A phenylalanine on a beta strand, with leucine and isoleucine side chains nearby, gives this target a greasy patch for a binder to cover. The target is an Lrp/AsnC ligand binding domain-containing protein from Candidatus Nitrosotenuis chungbukensis, possibly just one domain of it, and the binder is a nanobody. Every structure and binding effect here comes from computation, with nothing measured.

Target sequence: MSESGPTMFVLISCTDGETGKTIEHLQKISSVKEIRSTDGLYDIIIKVESKTDEEFKHMFNHKIRSLDSIKYTMTLEAIDSTTY

Starting nanobody: EVQLVESGGGLVQPGGSLRLSCAASGVTSSTYLMGWFRQAPGKGREFVATHYRNGKGYRTNYADSVKGRFTISRDNAGNSVYLQMNSLRAEDTAVYYCLFLDLGSGSSGSIQLYWGQGTQVTVSS

Structure prediction before any mutation:
């Protein structure tokens, strides 16, 4: 049984040259548990653990979407499955 | 290191079908997500579908815009995913990118994201 809320993975595309500054900001967010630079369509992927969907949305809107250094984001929900 | 090989793109008429394939090699994790994103000219990057697999099961997710038309599936024995695209429309025209997201092997929580090179799908009226 899970004791925590949803785990989300957020893909982040940054304004040119802003990836490092964006990572520095993301490191200060307590619900952000892992940050990785990546190649391809996005520059950063983060792992976010929140207690509820509402807490995720509040953090996301106030601490991530507010950053001028971010162009695009996409949230991927990791969902465990017992079916196969 | 994971490497992705994509295939199956092409030109098709509206209402037609295509099947995209993505094979992952170098996979060492039992907990990972594979899927498809797309990007059309003049538009942002769009999630299409994901297949989340751990050591015991799986889950699929779809963008609302493709539900009922697209099906993501997986090779039972391998690390390949497929996207069956039916009832194709002009708005499905895009470069389709395979992604592989290693969710970590448990205790470390280390994630890694890999992208394919992309394959063009053109739906021409």
């Amino acid at each position: 049984m899970s004791e925590s809320g949803p785990t989300m993975f957020v893909l982040i595309s940054c304004t040119d040259g802003e990836t490092g500054k964006t990572i520095e900001h993301l490191q200060k967010i307590s619900s952000v548990k892992e940050i990785r630079s990546t190649d391809g369509l996005y520059d950063i992927i983060i792992k976010v653990e929140s207690k509820t969907d509402e807490e995720f949305k509040h953090m996301f809107n106030h601490k991530i979407r507010s950053l001028d250094s971010i162009k695009y984001t996409m949230t991927l929900e990791a969902i465990d499955s017992t079916t196969y | 290191e994971v490497q992705l090989v994509e295939s199956g793109g092409g030109l098709v008429q509206p209402g037609g079908s295509l099947r995209l394939s993505c094979a992952a090699s170098g996979v060492t994790s039992s907990t990972y997500l594979m899927g498809w994103f797309r990007q059309a000219p003049g538009k942002g990057r769009e999630f299409v579908a994901t297949h989340y697999r751990n050591g015991k099961g799986y889950r699929t997710n779809y963008a609302d815009s493709v539900k009922g038309r697209f099906t993501i599936s997986r090779d039972n024995a391998g690390n390949s995913v497929y996207l069956q695209m039916n009832s194709l429309r002009a708005e499905d025209t895009a470069v389709y990118y395979c992604l592989f997201l290693d969710l970590g092997s448990g205790s470390s929580g280390s994630i890694q994201l890999y992208w394919g090179q992309g394959t063009q799908v053109t739906v021409s009226s």

Residues are numbered sequentially along each chain, without an antibody numbering scheme. At the start, the nanobody's CDR3 loop covers the target's Phe9 and Ile45, while its framework residues Phe37, Arg45 and Trp115 gather around the target's Leu41 and Tyr42. Each design modifies the running best and is compared with it.

## Two CDR3 leucines

What happens on changing leucine 101 to lysine and leucine 113 to phenylalanine? Leu101 rests on the target's Phe9 and Ile45, and Leu113 on its Thr38.

The design is a much poorer predicted binder, with no reliable placement on the target. Burying a charge against hydrophobic side chains is a plausible cause, though the larger ring at 113 may contribute.

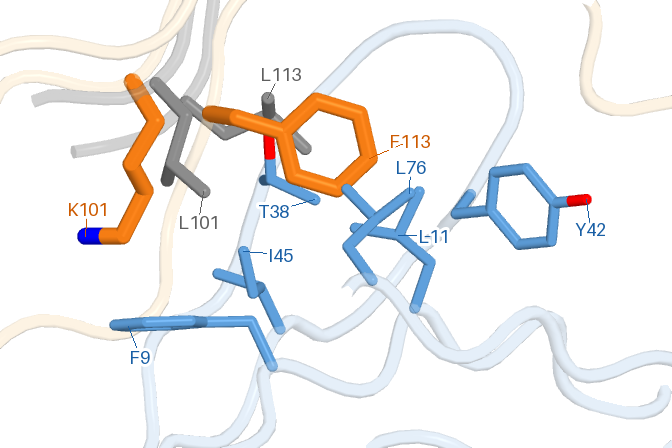
Leucine 101 to lysine and leucine 113 to phenylalanine, overlaid on the earlier pose near the target's Phe9, Thr38 and Ile45, with old side chains gray, new ones orange and target residues blue. These views use one predicted model apiece and draw its polar contacts as dashes; some don't hold up in repeat predictions, and the text doesn't count them.

## Arginines in CDR3

How about leucine 101 to arginine, isoleucine 111 to leucine and glutamine 112 to arginine? The nanobody's Ile111 touches the target's Phe9, Glu34, Arg36 and Ile45, with backbone hydrogen bonds to Glu34 and Arg36. Its neighbor Gln112 only grazes Arg36.

Together they are expected to reduce affinity sharply, and no convincing complex emerges. One new arginine would face the hydrophobic patch and the other a like charge, so either could be costly.

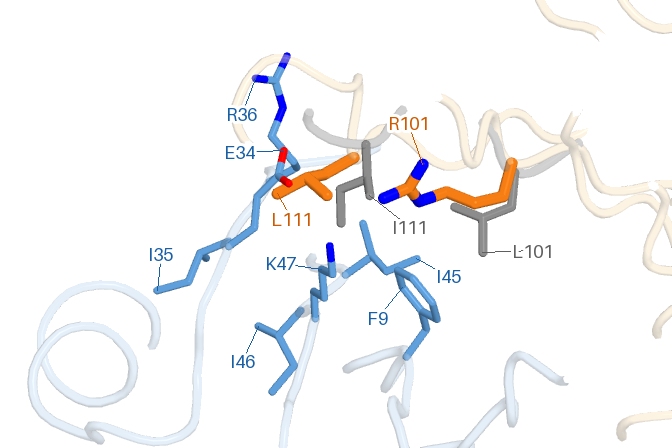
Isoleucine 111 to leucine and leucine 101 to arginine, overlaid on the earlier pose by the target's Phe9, Glu34, Arg36 and Ile45.

## Positions 111 and 113

What comes of isoleucine 111 to serine with leucine 113 to phenylalanine? These residues cover the target's Phe9 and Ile45, and its Thr38, respectively.

The pair is predicted to be very harmful, leaving the binding mode unresolved. Serine is probably too small and polar to replace isoleucine's packing, although Phe113 is again a suspect.

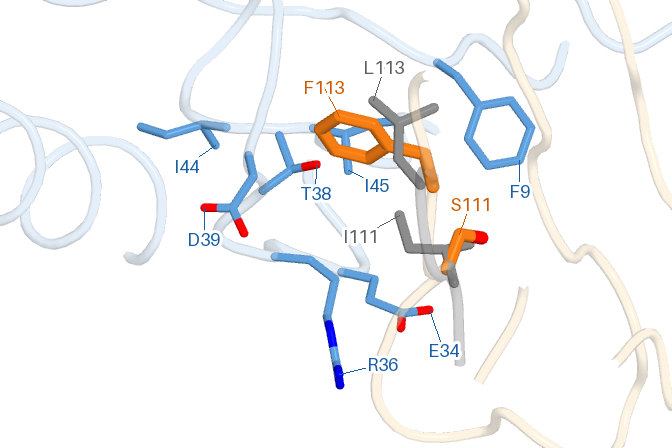
Isoleucine 111 to serine and leucine 113 to phenylalanine, superimposed on the earlier pose beside the target's Phe9, Thr38 and Ile45.

## Across two loops

Can the nanobody take tyrosine 52 to asparagine, leucine 101 to alanine and leucine 113 to arginine? Tyr52, in CDR2, leans on the target's Ile79, and the leucines meet its Phe9, Ile45 and Thr38.

Predicted binding falls steeply, and the design finds no dependable pose. Three packing residues shrink or turn polar at once, which likely strips away too much hydrophobic contact.

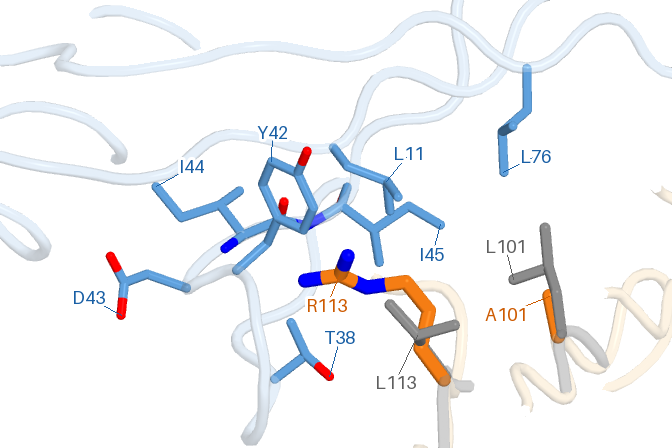
Leucine 113 to arginine and leucine 101 to alanine, laid over the earlier pose near the target's Thr38, Tyr42 and Ile45.

## Rings in CDR2

What do glycine 57 to histidine and arginine 59 to tryptophan do? Gly57 brushes the target's Ser81 and Tyr84, while Arg59 lies against its Ile79.

This is a poorer predicted binder, and its position on the target is uncertain. The rings may be awkward to fit, or the loop may need glycine's flexibility.

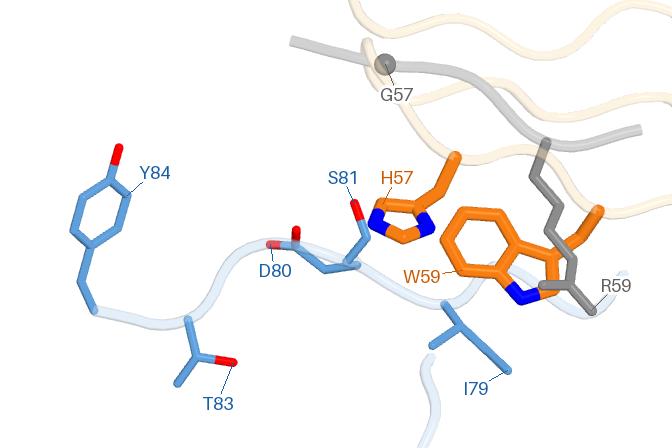
Arginine 59 to tryptophan and glycine 57 to histidine near the target's Ile79, Ser81 and Tyr84.

## Three light contacts

What about glycine 57 to asparagine, tyrosine 58 to leucine and leucine 99 to proline? All make glancing contacts, the first two near the target's Tyr84 and Leu99 at its Leu76.

The combination is expected to reduce affinity, again without a trustworthy pose. Such light contacts explain little, but losing a glycine and adding a proline could both distort the backbone.

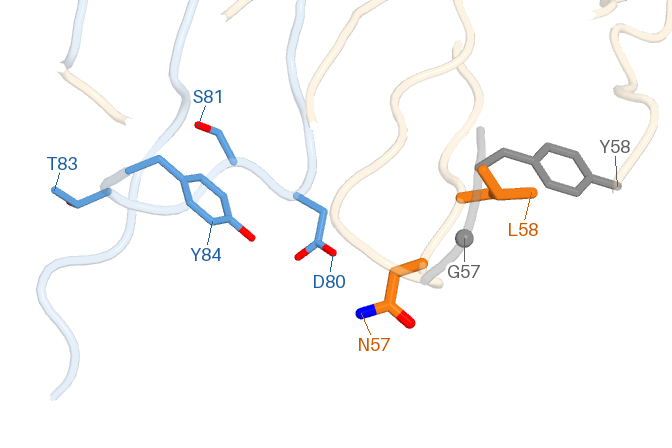
Glycine 57 to asparagine and tyrosine 58 to leucine beside the target's Ser81, Thr83 and Tyr84.

## Around the phenylalanine

How does the nanobody respond to threonine 31 to asparagine, leucine 103 to lysine and isoleucine 111 to methionine? Thr31, in CDR1, has no lasting target contact. Leu103 and Ile111 both touch the target's Phe9, and Ile111 also spans Glu34, Arg36 and Ile45.

The design is a far better predicted binder and becomes the running best, with all three substitutions carried forward. Met111 keeps isoleucine's contacts and extends to the target's Ile46 and Lys47. Lys103 still lies on Phe9 and adds a backbone hydrogen bond to Lys47, while Asn31 stays clear of the target. Long, flexible side chains seem to suit this surface, though no substitution can be credited alone.

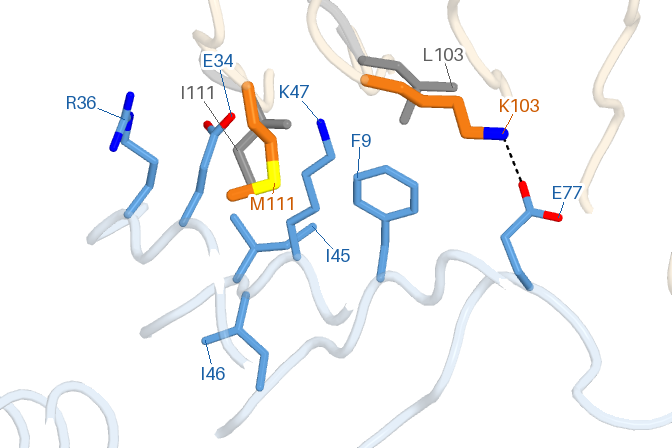
Isoleucine 111 to methionine and leucine 103 to lysine among the target's Phe9, Ile45, Ile46, Lys47 and Glu77.

## Two CDR2 tyrosines

What follows from tyrosine 52 to aspartate and tyrosine 58 to glycine? In the running best, neither tyrosine holds a consistent contact with the target.

The pair is predicted to be severely harmful, and no credible pose remains. Direct contacts do not account for this. The rings may support the loop's shape, or aspartate may be repelled by the target's nearby Glu77.

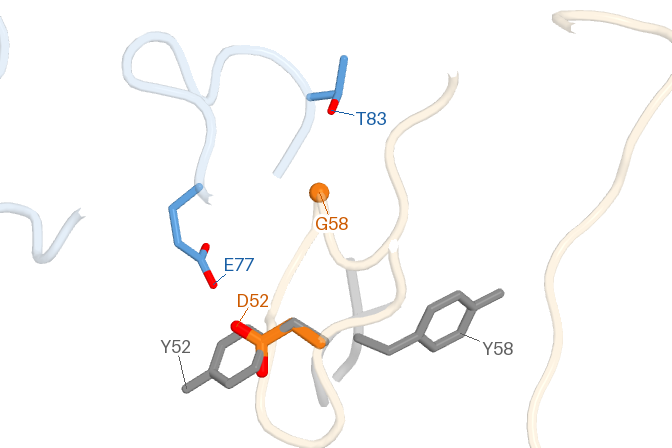
Tyrosine 52 to aspartate and tyrosine 58 to glycine, overlaid on the earlier pose with the target's Glu77 and Thr83.

## Two positive charges

What is the effect of lysine 56 to glycine and arginine 59 to tyrosine? Lys56 has no regular partner, but Arg59 now forms a salt bridge with the target's Glu77.

The change is expected to enhance affinity, and both substitutions join the running best. Neither new residue touches the target consistently. Elsewhere, however, the nanobody's Leu33 settles on the target's Leu76, Tyr52 meets Glu77, and Gly109 gains a backbone hydrogen bond to Glu34. The benefit is probably indirect, through a reseating of the loops.

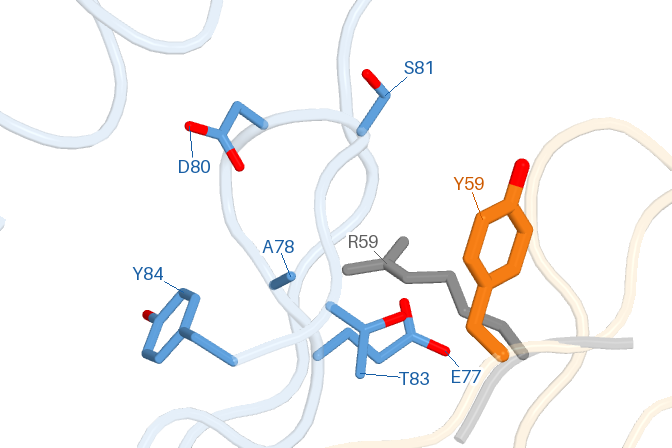
Arginine 59 to tyrosine near the target's Glu77, Ala78 and Tyr84.

## Two serines

What if we change threonine 50 to serine and glycine 109 to serine? Thr50 skims the target's Leu76, and Gly109 makes backbone hydrogen bonds to its Glu34 and Arg36.

The result is a poorer predicted binder. Ser109 loses those bonds and Ser50 loses its contact. The nanobody's Tyr59 picks up the target's Ile79, but Leu33 leaves Leu76 and a salt bridge from Lys103 to Glu77 disappears. Glycine may permit a backbone shape that serine disfavors.

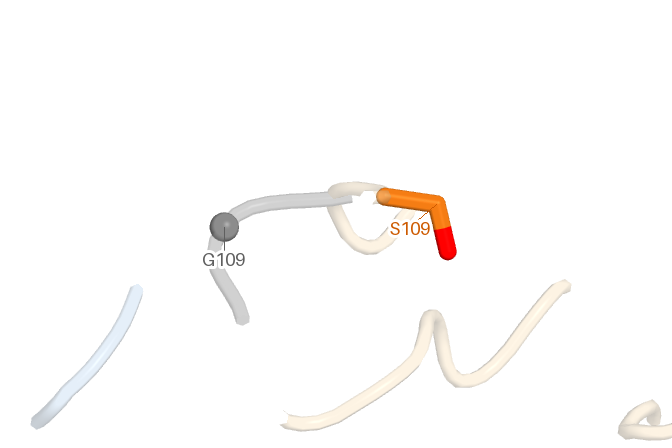
Glycine 109 to serine, with the old binder overlaid on the new pose and no target residue near enough to draw.

## Positions 50 and 110

How do threonine 50 to arginine and serine 110 to asparagine fare? Thr50 lightly touches the target's Leu76, and Ser110 makes a backbone hydrogen bond to its Glu34.

They are predicted to be harmful. Yet Asn110 keeps that bond, and Arg50 packs against Leu76 while hydrogen bonding to the backbone of the target's Thr75 and Leu76. The contacts leave the outcome unexplained, though partly burying arginine's charge may cost more than its bonds repay.

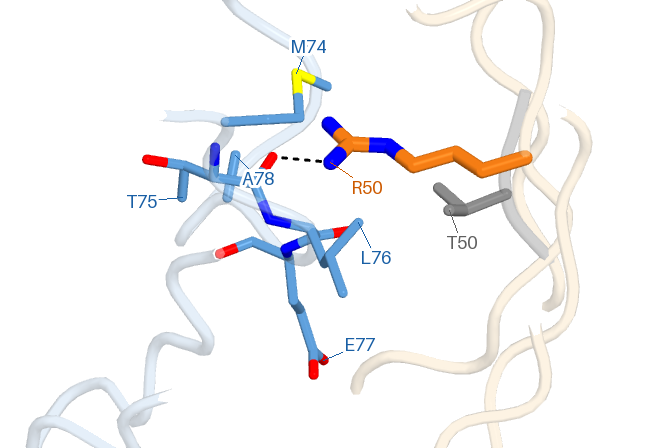
Threonine 50 to arginine alongside the target's Met74, Thr75 and Leu76.

## Moving an aromatic

What does tyrosine 52 to leucine do alongside leucine 101 to tryptophan? Tyr52 now lies against the target's Glu77 and hydrogen bonds to the backbone of Ala78. Leu101 still covers Phe9 and Ile45.

Expected affinity drops heavily, with no well-defined complex. Leucine cannot supply tyrosine's side-chain hydrogen bond, and tryptophan, although hydrophobic, may be too large for the space at 101.

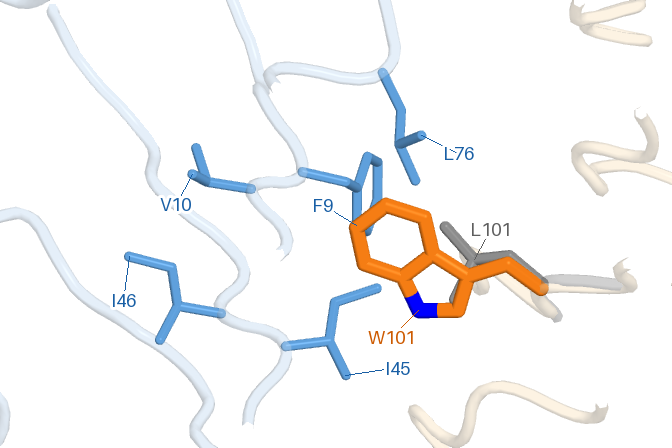
Leucine 101 to tryptophan, superimposed on the earlier pose by the target's Phe9, Ile45 and Leu76.

## Positions 108 and 109

What happens with serine 108 to proline and glycine 109 to lysine? Ser108 grazes the target's Glu34, next to Gly109's bonds with Glu34 and Arg36.

The design is expected to reduce affinity. Neither new residue stays on the target. The nanobody's Ser110 trades its backbone bond to Glu34 for a hydrogen bond to Arg36, Tyr52 gains Ile79, and Leu33 loses Leu76. A stiffer loop probably follows the target's strand less well.

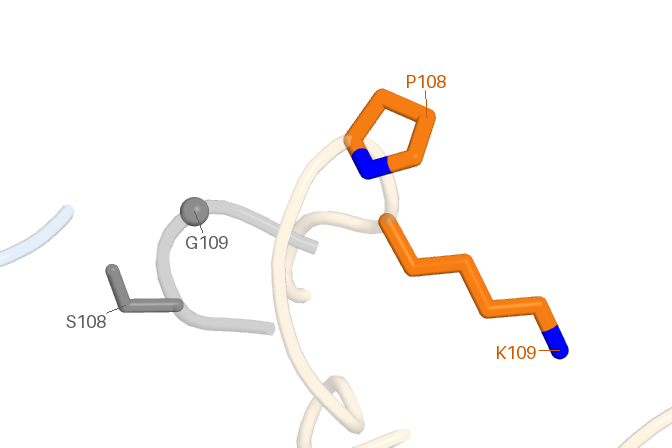
Glycine 109 to lysine and serine 108 to proline, with the old binder laid over the new pose and no target residue within drawing range.

## A hydroxyl and an acid

How about tyrosine 52 to phenylalanine with glycine 109 to aspartate? Tyr52 bonds to the target's Ala78 backbone, and Gly109 to its Glu34 and Arg36.

Predicted binding weakens. Phe52, lacking the hydroxyl, shifts to the target's Ile79, and Asp109 only brushes Glu34 and Lys47. The nanobody's Ser110 and Leu33 also lose their holds on Glu34 and Leu76. Lost hydrogen bonds in both loops are a likely cause.

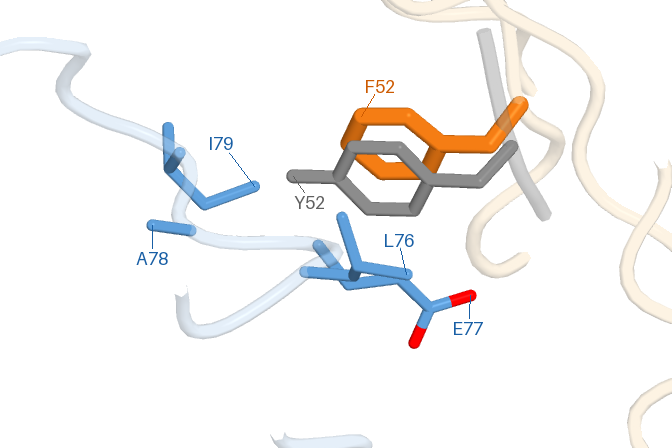
Tyrosine 52 to phenylalanine near the target's Glu77, Ala78 and Ile79.

## Two threonines

What do asparagine 54 to threonine and leucine 101 to threonine bring? Asn54 just reaches the target's Glu77, while Leu101 sits on Phe9 and Ile45.

This is a much poorer predicted binder whose pose cannot be trusted. Every replacement of Leu101 so far has accompanied a large predicted loss, suggesting that both its size and its hydrophobicity matter.

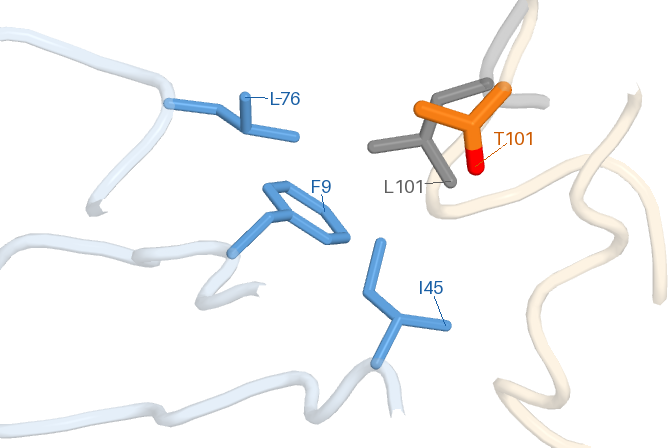
Leucine 101 to threonine, overlaid on the earlier pose beside the target's Phe9, Ile45 and Leu76.

## Positions 99 and 109

What comes of leucine 99 to glutamine and glycine 109 to threonine? Leu99 now skims the target's Leu11, and Gly109 bonds to its Glu34 and Arg36.

The pair is predicted to be very harmful, and the nanobody has no settled placement. Branched threonine may restrict the backbone where glycine is free, while glutamine brings polarity to a hydrophobic spot.

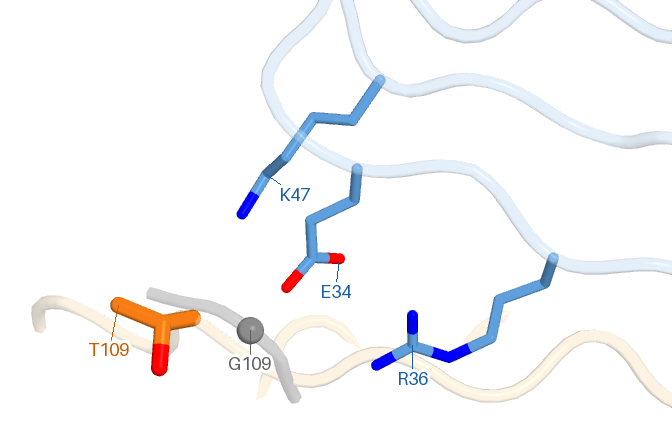
Glycine 109 to threonine, laid over the earlier pose near the target's Glu34, Arg36 and Lys47.

## Positions 33 and 112

And what of leucine 33 to methionine with glutamine 112 to tryptophan? Leu33 rests on the target's Leu76, and Gln112 makes slight contact with its Arg36.

They are expected to reduce affinity greatly, leaving no reliable pose. Methionine may fit Leu76 less snugly, or tryptophan may crowd the loop beside Met111.

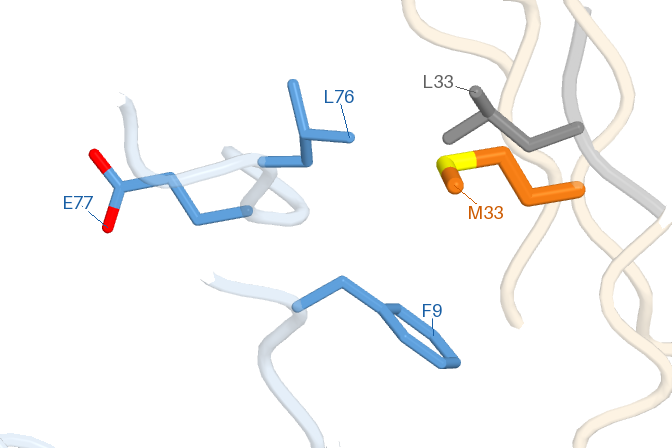
Leucine 33 to methionine near the target's Phe9, Leu76 and Glu77.

## What the target wants

The best design overall carries threonine 31 to asparagine, lysine 56 to glycine, arginine 59 to tyrosine, leucine 103 to lysine and isoleucine 111 to methionine. It is a far better predicted binder than the start, with moderate confidence in its modelled interface.

Final nanobody: EVQLVESGGGLVQPGGSLRLSCAASGVTSSNYLMGWFRQAPGKGREFVATHYRNGGGYYTNYADSVKGRFTISRDNAGNSVYLQMNSLRAEDTAVYYCLFLDKGSGSSGSMQLYWGQGTQVTVSS

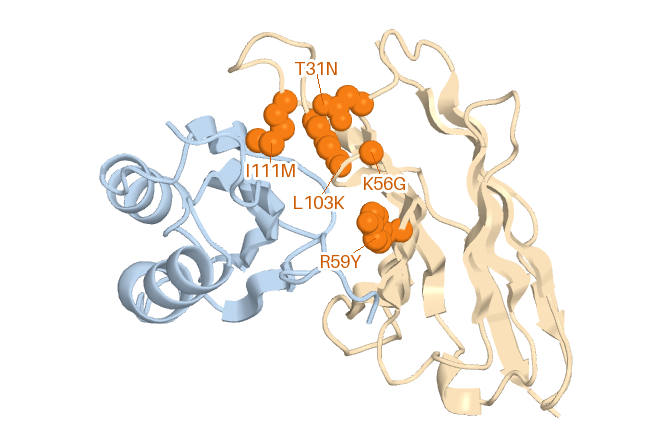
The whole final complex, with the target pale blue, the binder pale orange and side chains that differ from the start as orange spheres.

The predictions favor hydrophobic cover for the target's Phe9 and Ile45, from a medium-sized leucine at nanobody position 101 and a long methionine at 111, with Leu113 alongside on Thr38. Lysine suits position 103, where it can both lie on Phe9 and pair with Glu77. Glycine at 109 seems to let the nanobody's backbone, from 109 to 111, hydrogen bond to the target's Glu34 and Arg36.

Outside CDR3, they favor the nanobody's Leu33 against the target's Leu76, and Tyr52, hydroxyl included, by its Glu77 and Ala78. Framework residues Phe37, Arg45, Phe47, Tyr97 and Trp115 cover the region around the target's Leu41, Tyr42 and Met74, though none was varied.

Since substitutions always came in groups, each preference is an inference. With that caveat, the predictions argue against charged, small or oversized residues at 101, a small polar residue at 111, bulkier residues at 112 and 113, and replacing Tyr52, Gly57 or Gly109.